Mutational analysis of a minibinder against an HPt domain protein

The target is a histidine-containing phosphotransfer (HPt) domain-containing protein from Salinibacter ruber.

Target sequence: MSSSGTESPDSRGRLPSSGHLSSSLKRIKDAPVVHTDALRQQASDLGTDALDAPIVRQLVSSFLESSREAVPAVIEAVENNEWDDAAKAAHRIKGGAGHVGAEALAEAGRAIEHGIEEERFDRVRRVAKVLPKTLSNAESKLRETVGSLPK

Starting binder sequence: MLLELIDEFEEKIDNFNGSDESKDELDSAYKKLIKALQKEIKASKDEEKKAKYEELSDKAVKIKFEYVDNADADDEEYEKGFEGFKNVLAKVRQ

A model of the two together, with the target as the first chain:
């Protein structure tokens, strides 16, 4: 769907979308890569105070497996303008990342989901481009935090 | 005792209807079971039992994450997760 139908004459001489997209990417960049207090709460819910416990490493492994599938799914769906599919995969990224405290990745998923709802597709495309790096950063930090992963 | 926690978890699976309340009840019963398995692993001197419970706990965590905590899970995803959980619980009973 295109937003070109609006009759409002208010600002063809400006580039307001660029400023808004910068704000979304800045929130992602400024969010913690991993919020360790959130991960520690998940560990406590599973019966441990050790972030390197095997059960915590399994939780992180499950998240990484899910995200390695979901991130390419968002990118492919965005490239093909399949916005319902992109929103579903972004929603999965948001939820999964939140479970392990990967807050930068969760923010990226939220930004894509909300951008699709608001039909801000240029924002969605820009955020999708940073998803692979955002996931890579989360993976590196999670591995540093919880130790060796199964696999 | 693990049997009581298994029975409680199965009850929440069978009563699941997608509401926030049934999701919270399922999540609570799940966490109680996982905590009990982890406690048995920590206390046990039986290496075979420890390895069994570690494997079963790991499977349960993976199932919960992939099929239940999945933000876009639908009825088919939940059904696959619940089948997986029942298989895990049967093995814990053994």
């Amino acid at each position: 769907m295109s937003s070109s139908g609006t009759e409002s004459p208010d600002s063809r001489g400006r580039l307001p979308s660029s400023g808004h997209l910068s704000s979304s990417l800045k929130r992602i960049k400024d969010a913690p890569v991993v919020h360790t207090d959130a991960l520690r709460q998940q560990a406590s819910d599973l019966g441990t105070d050790a972030l390197d416990a095997p059960i915590v490493r399994q939780l992180v492994s499950s998240f990484l497996e899910s995200s390695r599938e979901a991130v390419p799914a968002v990118i492919e769906a965005v490239e093909n303008n399949e916005w319902d599919d992109a929103a579903k995969a972004a929603h999965r990224i948001k939820g999964g990342a939140g479970h392990v405290g990967a807050e930068a990745l969760a923010e990226a998923g939220r930004a894509i989901e909300h951008g699709i709802e608001e039909e801000r597709f240029d924002r969605v495309r820009r955020v999708a481009k940073v998803l692979p790096k955002t996931l890579s950063n989360a993976e590196s930090k999670l591995r540093e935090t919880v130790g060796s992963l199964p696999k | 005792m693990l049997l009581e926690l298994i029975d409680e978890f199965e009850e929440k699976i069978d009563n699941f209807n997608g509401s926030d309340e049934s999701k919270d009840e399922l999540d609570s019963a799940y966490k109680k079971l996982i905590k009990a398995l982890q406690k048995e692993i920590k206390a046990s001197k039986d290496e075979e039992k420890k390895a069994k419970y570690e494997e079963l706990s790991d499977k349960a965590v993976k199932i919960k994450f992939e099929y239940v905590d999945n933000a876009d899970a639908d009825d088919e995803e939940y059904e696959k997760g619940f089948e997986g959980f029942k298989n895990v619980l049967a093995k814990v009973r053994q």

All structures here are computer models, and every effect on binding is predicted from them rather than measured.

The first variant combines the binder mutations p.Lys31Ala, p.Phe65Gln, p.Asp69Thr and p.Ala71Pro, which leave it a much weaker predicted binder. In the starting design, Lys31 of helix 2 forms a salt bridge with target Asp45. Phe65 of helix 3 lies against target Leu59, Ser62, Phe63, Gly96 and His99, while Asp69 and the loop residue Ala71 touch target His99 and His91, respectively. The variant cannot be placed reliably on the target. Losing a charge pair and an aromatic ring could both matter, but their effects cannot be separated.

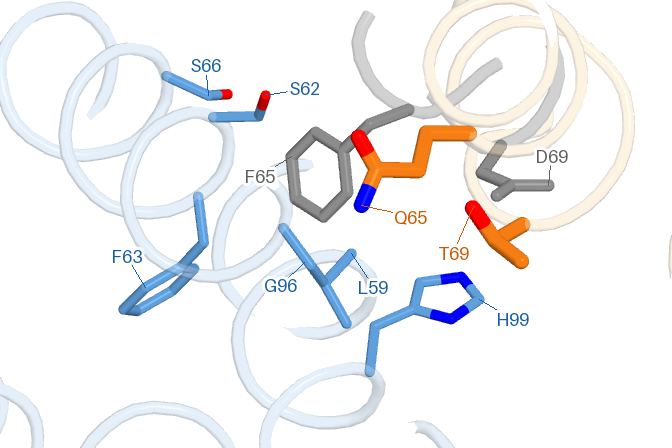
Mutations p.Phe65Gln and p.Asp69Thr overlaid on the earlier pose near target Leu59, Phe63 and His99, with old side chains gray, new ones orange and target residues blue. These views use one predicted model apiece and draw its polar contacts as dashes; only those that persist from model to model count as bonds in the text.

Calculations indicate that p.Asp69Ile alone strongly disfavors complex formation. Isoleucine still touches target His99 and adds Gly95, but binder Lys31 loses its salt bridge with target Asp45. A branched hydrocarbon may suit the histidine less well than a polar group does, and may disturb how the rest of the binder sits.

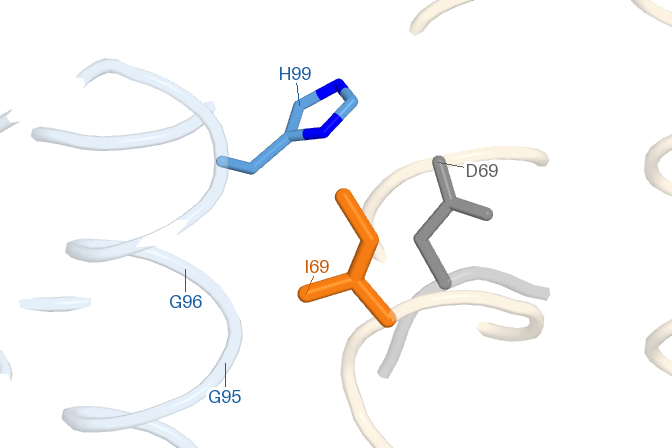
Mutation p.Asp69Ile with target Gly95, Gly96 and His99.

Versus the running best, still the starting design, the variant with p.Lys31Leu, p.Ile34Tyr, p.Lys35Ile and p.Asn70Glu is predicted to bind far worse. Originally, binder residues 31, 34 and 35 cover target Asp45, Leu46 and Gly47, and Asn70 meets target Arg92. The binder now adopts another pose, with the new helix 2 side chains around target Ile75 and Glu70 only grazing target Lys133. Replacing the lysines with hydrophobic residues may make this face less selective for its original site.

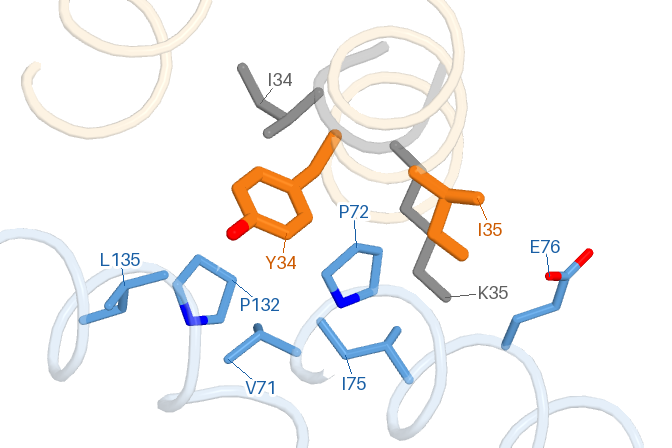
Mutations p.Ile34Tyr and p.Lys35Ile, with the old binder overlaid on the new pose, near target Val71, Pro72, Ile75 and Glu76.

For p.Ile34Met, p.Leu56Asn, p.Asn70Gln and p.Ala90Lys together, the computed result is tighter binding. Ile34 touches target Leu46, whereas the longer, flexible methionine reaches both Leu46 and Ile55. Position 70 stays against target Arg92, and positions 56 and 90 make no lasting contact before or after. Elsewhere, binder Gln38 gains target Gly47 and binder Val61 gains target Leu46, although Phe65 loses target Leu59. Fuller coverage of the hydrophobic patch is a plausible cause, but no single mutation can be credited. All four are carried forward in the new running best.

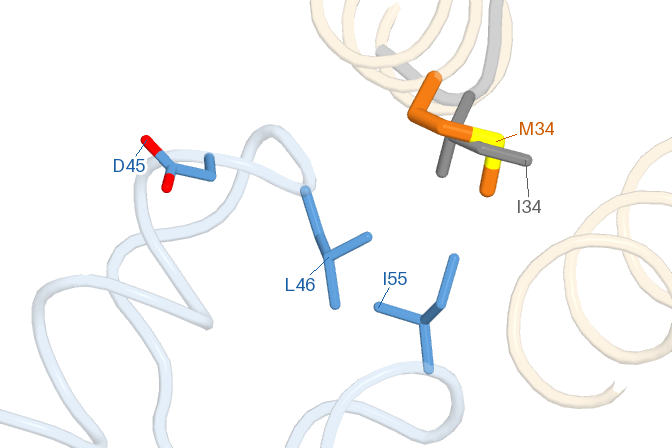
Mutation p.Ile34Met with target Asp45, Leu46 and Ile55.

With p.Asn87Lys, the prediction is essentially no change in affinity. Neither side chain at this helix 4 position keeps a contact with the target, so the added charge presumably has little to act on. The mutation is not retained.

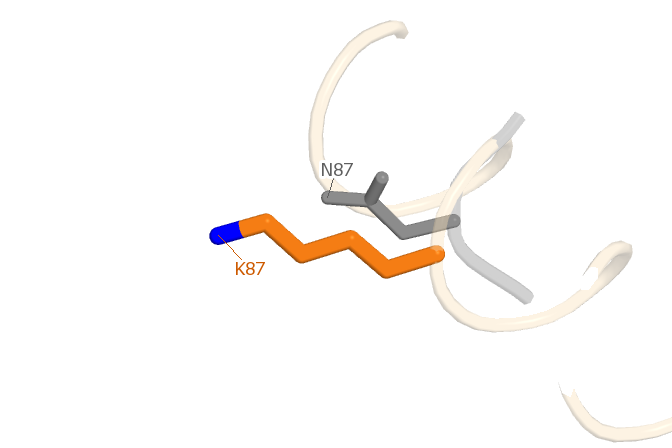
Mutation p.Asn87Lys, with no target residue near enough to show.

On the modelled evidence, p.Phe65Ile is a loss for binding. In the running best, the ring spans target Ser62, Phe63, Gly96 and His99, but isoleucine touches only Leu59. Hydrophobicity alone therefore seems insufficient, and the reach and flat shape of phenylalanine probably matter. Phe65 stays.

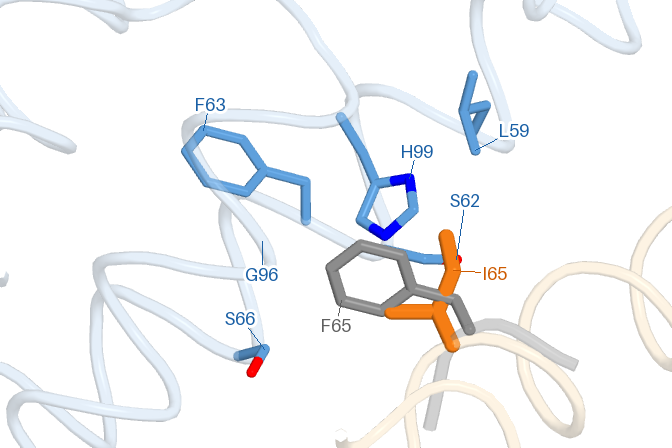
Mutation p.Phe65Ile with target Leu59, Ser62, Phe63, Gly96 and His99.

The mutation p.Glu77Leu leaves the design about as good a binder, by prediction. Glu77 in helix 4 forms a salt bridge with target Arg92, whereas leucine finds no steady partner. Binder Ala71 and Asp72 also lose target His91, while Phe65 regains target Leu59. The salt bridge appears dispensable, perhaps because water competes for such charges. Glu77 is nevertheless kept.

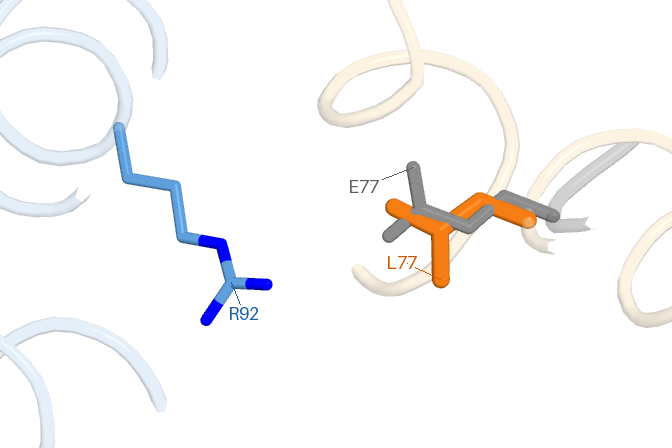
Mutation p.Glu77Leu with target Arg92.

Calculations suggest that p.Asp69Gln is roughly neutral toward complex formation. Asp69 in the running best hydrogen-bonds to target His99. Glutamine rests against the histidine without that bond, and binder Phe65 gains target Ser66. Taken with the isoleucine result, this suggests that position 69 favors polarity but needs neither the charge nor the hydrogen bond. The running best is unchanged.

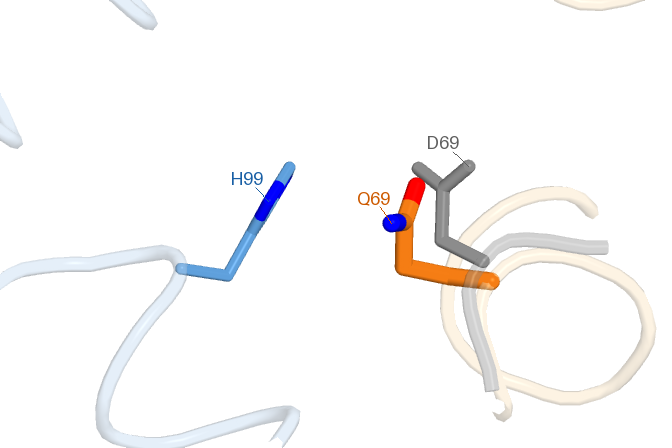
Mutation p.Asp69Gln with target His99.

Against the running best, the combination of p.Lys62Met, p.Phe65Ile, p.Ala71Glu and p.Glu77Phe is expected to bind much worse. Beforehand, Lys62 only brushes target Gln58, Ser62 and Glu65, Ala71 touches target His91, and Glu77 pairs with target Arg92. No dependable pose emerges afterward. Since p.Phe65Ile alone carries a smaller penalty, the other mutations probably add to it.

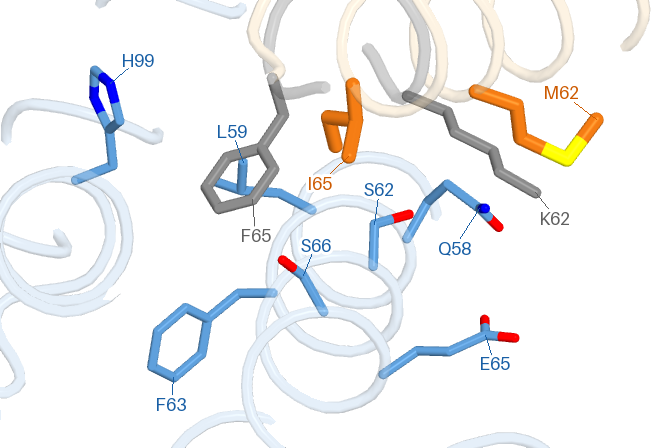
Mutations p.Phe65Ile and p.Lys62Met with target Gln58, Ser62, Phe63, Glu65 and His99.

Computed binding for p.Gln70Asn, a return to the starting residue, is practically unaltered. Glutamine lies against target Arg92 and the shorter asparagine hydrogen-bonds to it, while binder Asp72 loses target His91. Either amide seems to serve, so the earlier four-mutation gain probably arises elsewhere. Gln70 remains.

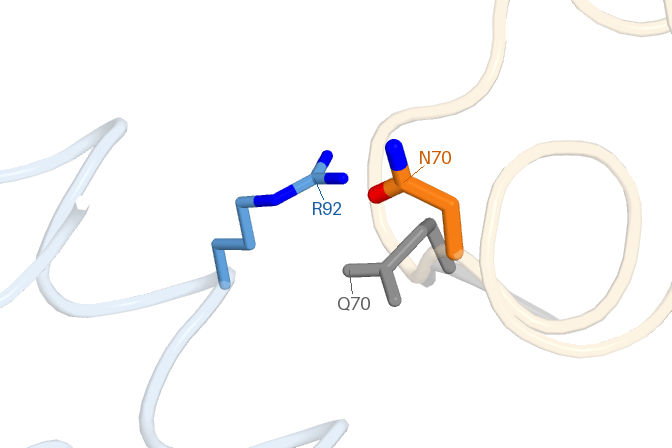
Mutation p.Gln70Asn with target Arg92.

For p.Ser57Pro, the predicted outcome is a large loss of affinity. Serine makes only glancing contact with target Ile55, proline makes no stable contact, and the pose shifts. So small a contact hardly explains the result. More likely, proline, which lacks a backbone amide hydrogen, distorts helix 3, the support for binder Val61 and Phe65.

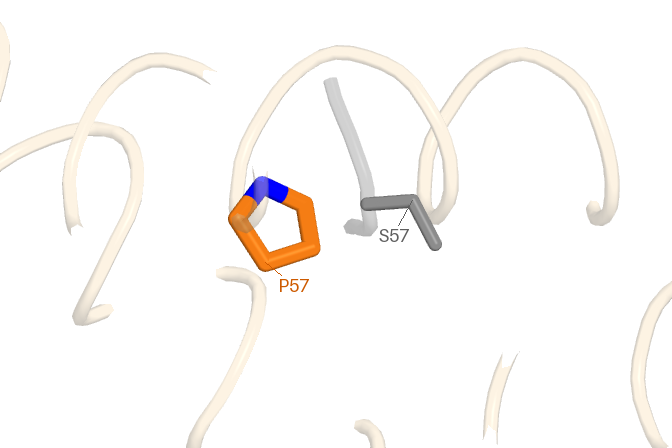
Mutation p.Ser57Pro, with the old binder overlaid on the new pose and no target residue near enough to show.

Taken together, p.Ser57Tyr, p.Asp58Gln, p.Phe65Tyr and p.Asp72His are a major predicted loss for binding. In the running best, Asp58 touches target Gln58, and the loop residue Asp72 touches target His91 and forms a salt bridge with Arg92. The variant has no trustworthy pose. Added bulk at 57, a hydroxyl on the ring at 65 and the missing charge at 72 are all possible causes.

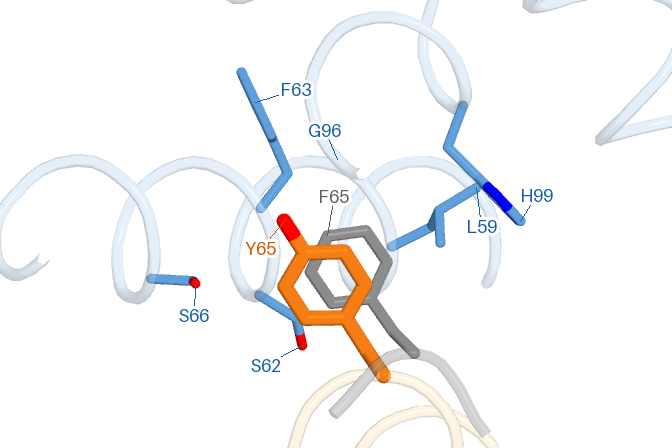
Mutation p.Phe65Tyr with target Ser62, Phe63, Gly96 and His99.

The set p.Gln38Asn, p.Glu66Asn, p.Asp69Asn and p.Asp72Leu gives a weaker modelled binder. Shortening residue 38 gains a hydrogen bond to the backbone of target Gly47 but gives up Ile55. Residue 66, previously just skimming target Arg92, now makes a backbone hydrogen bond with it. Asn69 touches target His99 without the former hydrogen bond, and Leu72 lies against target Lys88 and His91 without the Arg92 salt bridge. Binder Tyr30 also loses target Leu46. The new hydrogen bonds apparently do not repay these losses.

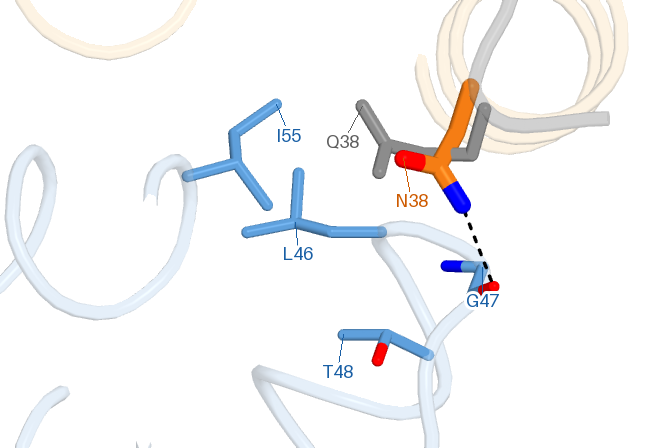
Mutation p.Gln38Asn with target Leu46, Gly47, Thr48 and Ile55.

Calculations indicate that p.Lys31Ser, p.Met34Ile, p.Phe65Tyr and p.Ala71Leu together strongly disfavor the complex. Ser31 trades the salt bridge with target Asp45 for a hydrogen bond to its backbone, and Ile34 no longer reaches target Ile55. Tyr65 keeps target Ser62 and Phe63 and adds Ser66, but loses Gly96 and His99. Leu71 preserves the contact with target His91. Binder Tyr30 and Val61 also lose target Leu46, and Gln38 loses target Gly47. The interface seems to loosen in several places at once, so no one mutation can be blamed.

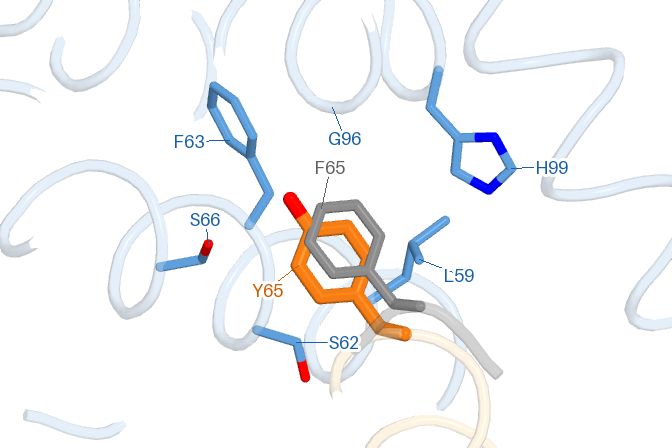
Mutation p.Phe65Tyr with target Ser62, Phe63, Ser66, Gly96 and His99.

Relative to the running best, the variant with p.Asp58Asn, p.Val61Met, p.Phe65Ala and p.Asp72Tyr is predicted to bind far worse. Val61 normally nestles among target Leu46, Ile55, Gln58 and Leu59, where methionine may be too large, and alanine cannot replace the ring at 65. The contacts of Asp58 with target Gln58 and of Asp72 with target His91 and Arg92 are also at stake. No reliable pose is found, so these explanations remain tentative.

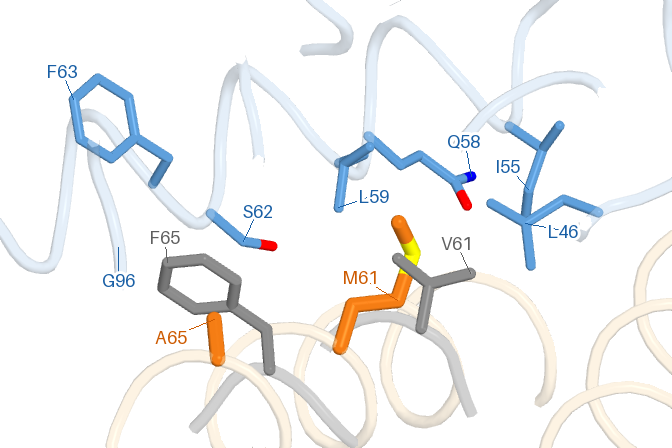
Mutations p.Val61Met and p.Phe65Ala with target Leu46, Ile55, Leu59 and Phe63.

For p.Asp58Leu, the computed result is tighter binding. Aspartate touches only target Gln58, while leucine keeps that contact and extends to Pro54 and Ile55. Leucine probably covers these nonpolar side chains without the cost of stripping water from a charge, and it also suits a helix. The mutation is carried forward.

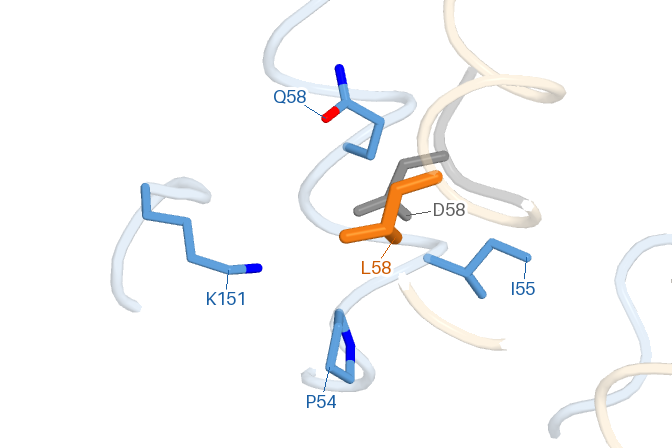
Mutation p.Asp58Leu with target Pro54, Ile55 and Gln58.

This variant is the best overall, carrying p.Ile34Met, p.Leu56Asn, p.Asp58Leu, p.Asn70Gln and p.Ala90Lys. It is predicted to bind far better than the starting design, and its interface is modelled with confidence.

Final binder sequence: MLLELIDEFEEKIDNFNGSDESKDELDSAYKKLMKALQKEIKASKDEEKKAKYEENSLKAVKIKFEYVDQADADDEEYEKGFEGFKNVLKKVRQ

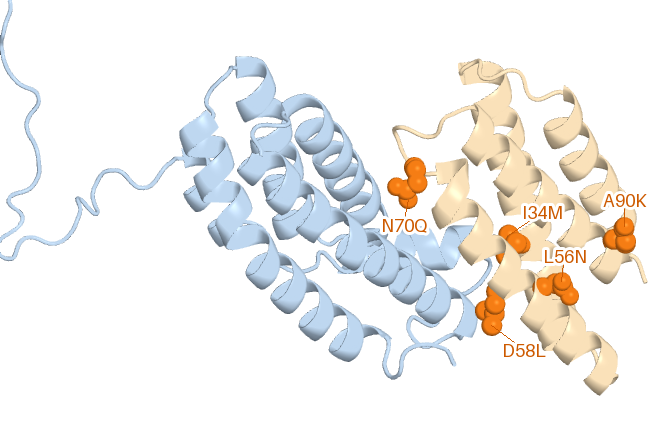
The final complex, with the target pale blue, the binder pale orange and side chains that differ from the start as orange spheres.

The predictions favor a binder that covers the target's hydrophobic Pro54, Leu46, Ile55 and Leu59 with nonpolar side chains from helices 2 and 3. Tyr30, Met34, Leu58 and Val61 provide this cover, with the most direct evidence for leucine at 58. Position 65 favors phenylalanine against target Ser62, Phe63 and Gly96, since every variant replacing it fares worse, although only isoleucine is tested alone.

Around this core, the favored designs keep Lys31 and Lys35 beside target Asp45, Gln38 at target Gly47 and Ile55, and Ala71 and Asp72 at target His91, though none is tested singly. Position 69 accepts aspartate or glutamine beside target His99, and position 70 accepts either amide beside target Arg92. The substitutions tried alone at 77 and 87 matter little. The predictions argue against proline within helix 3, isoleucine at 65 or 69, and combinations that replace the helix 2 lysines with hydrophobic residues.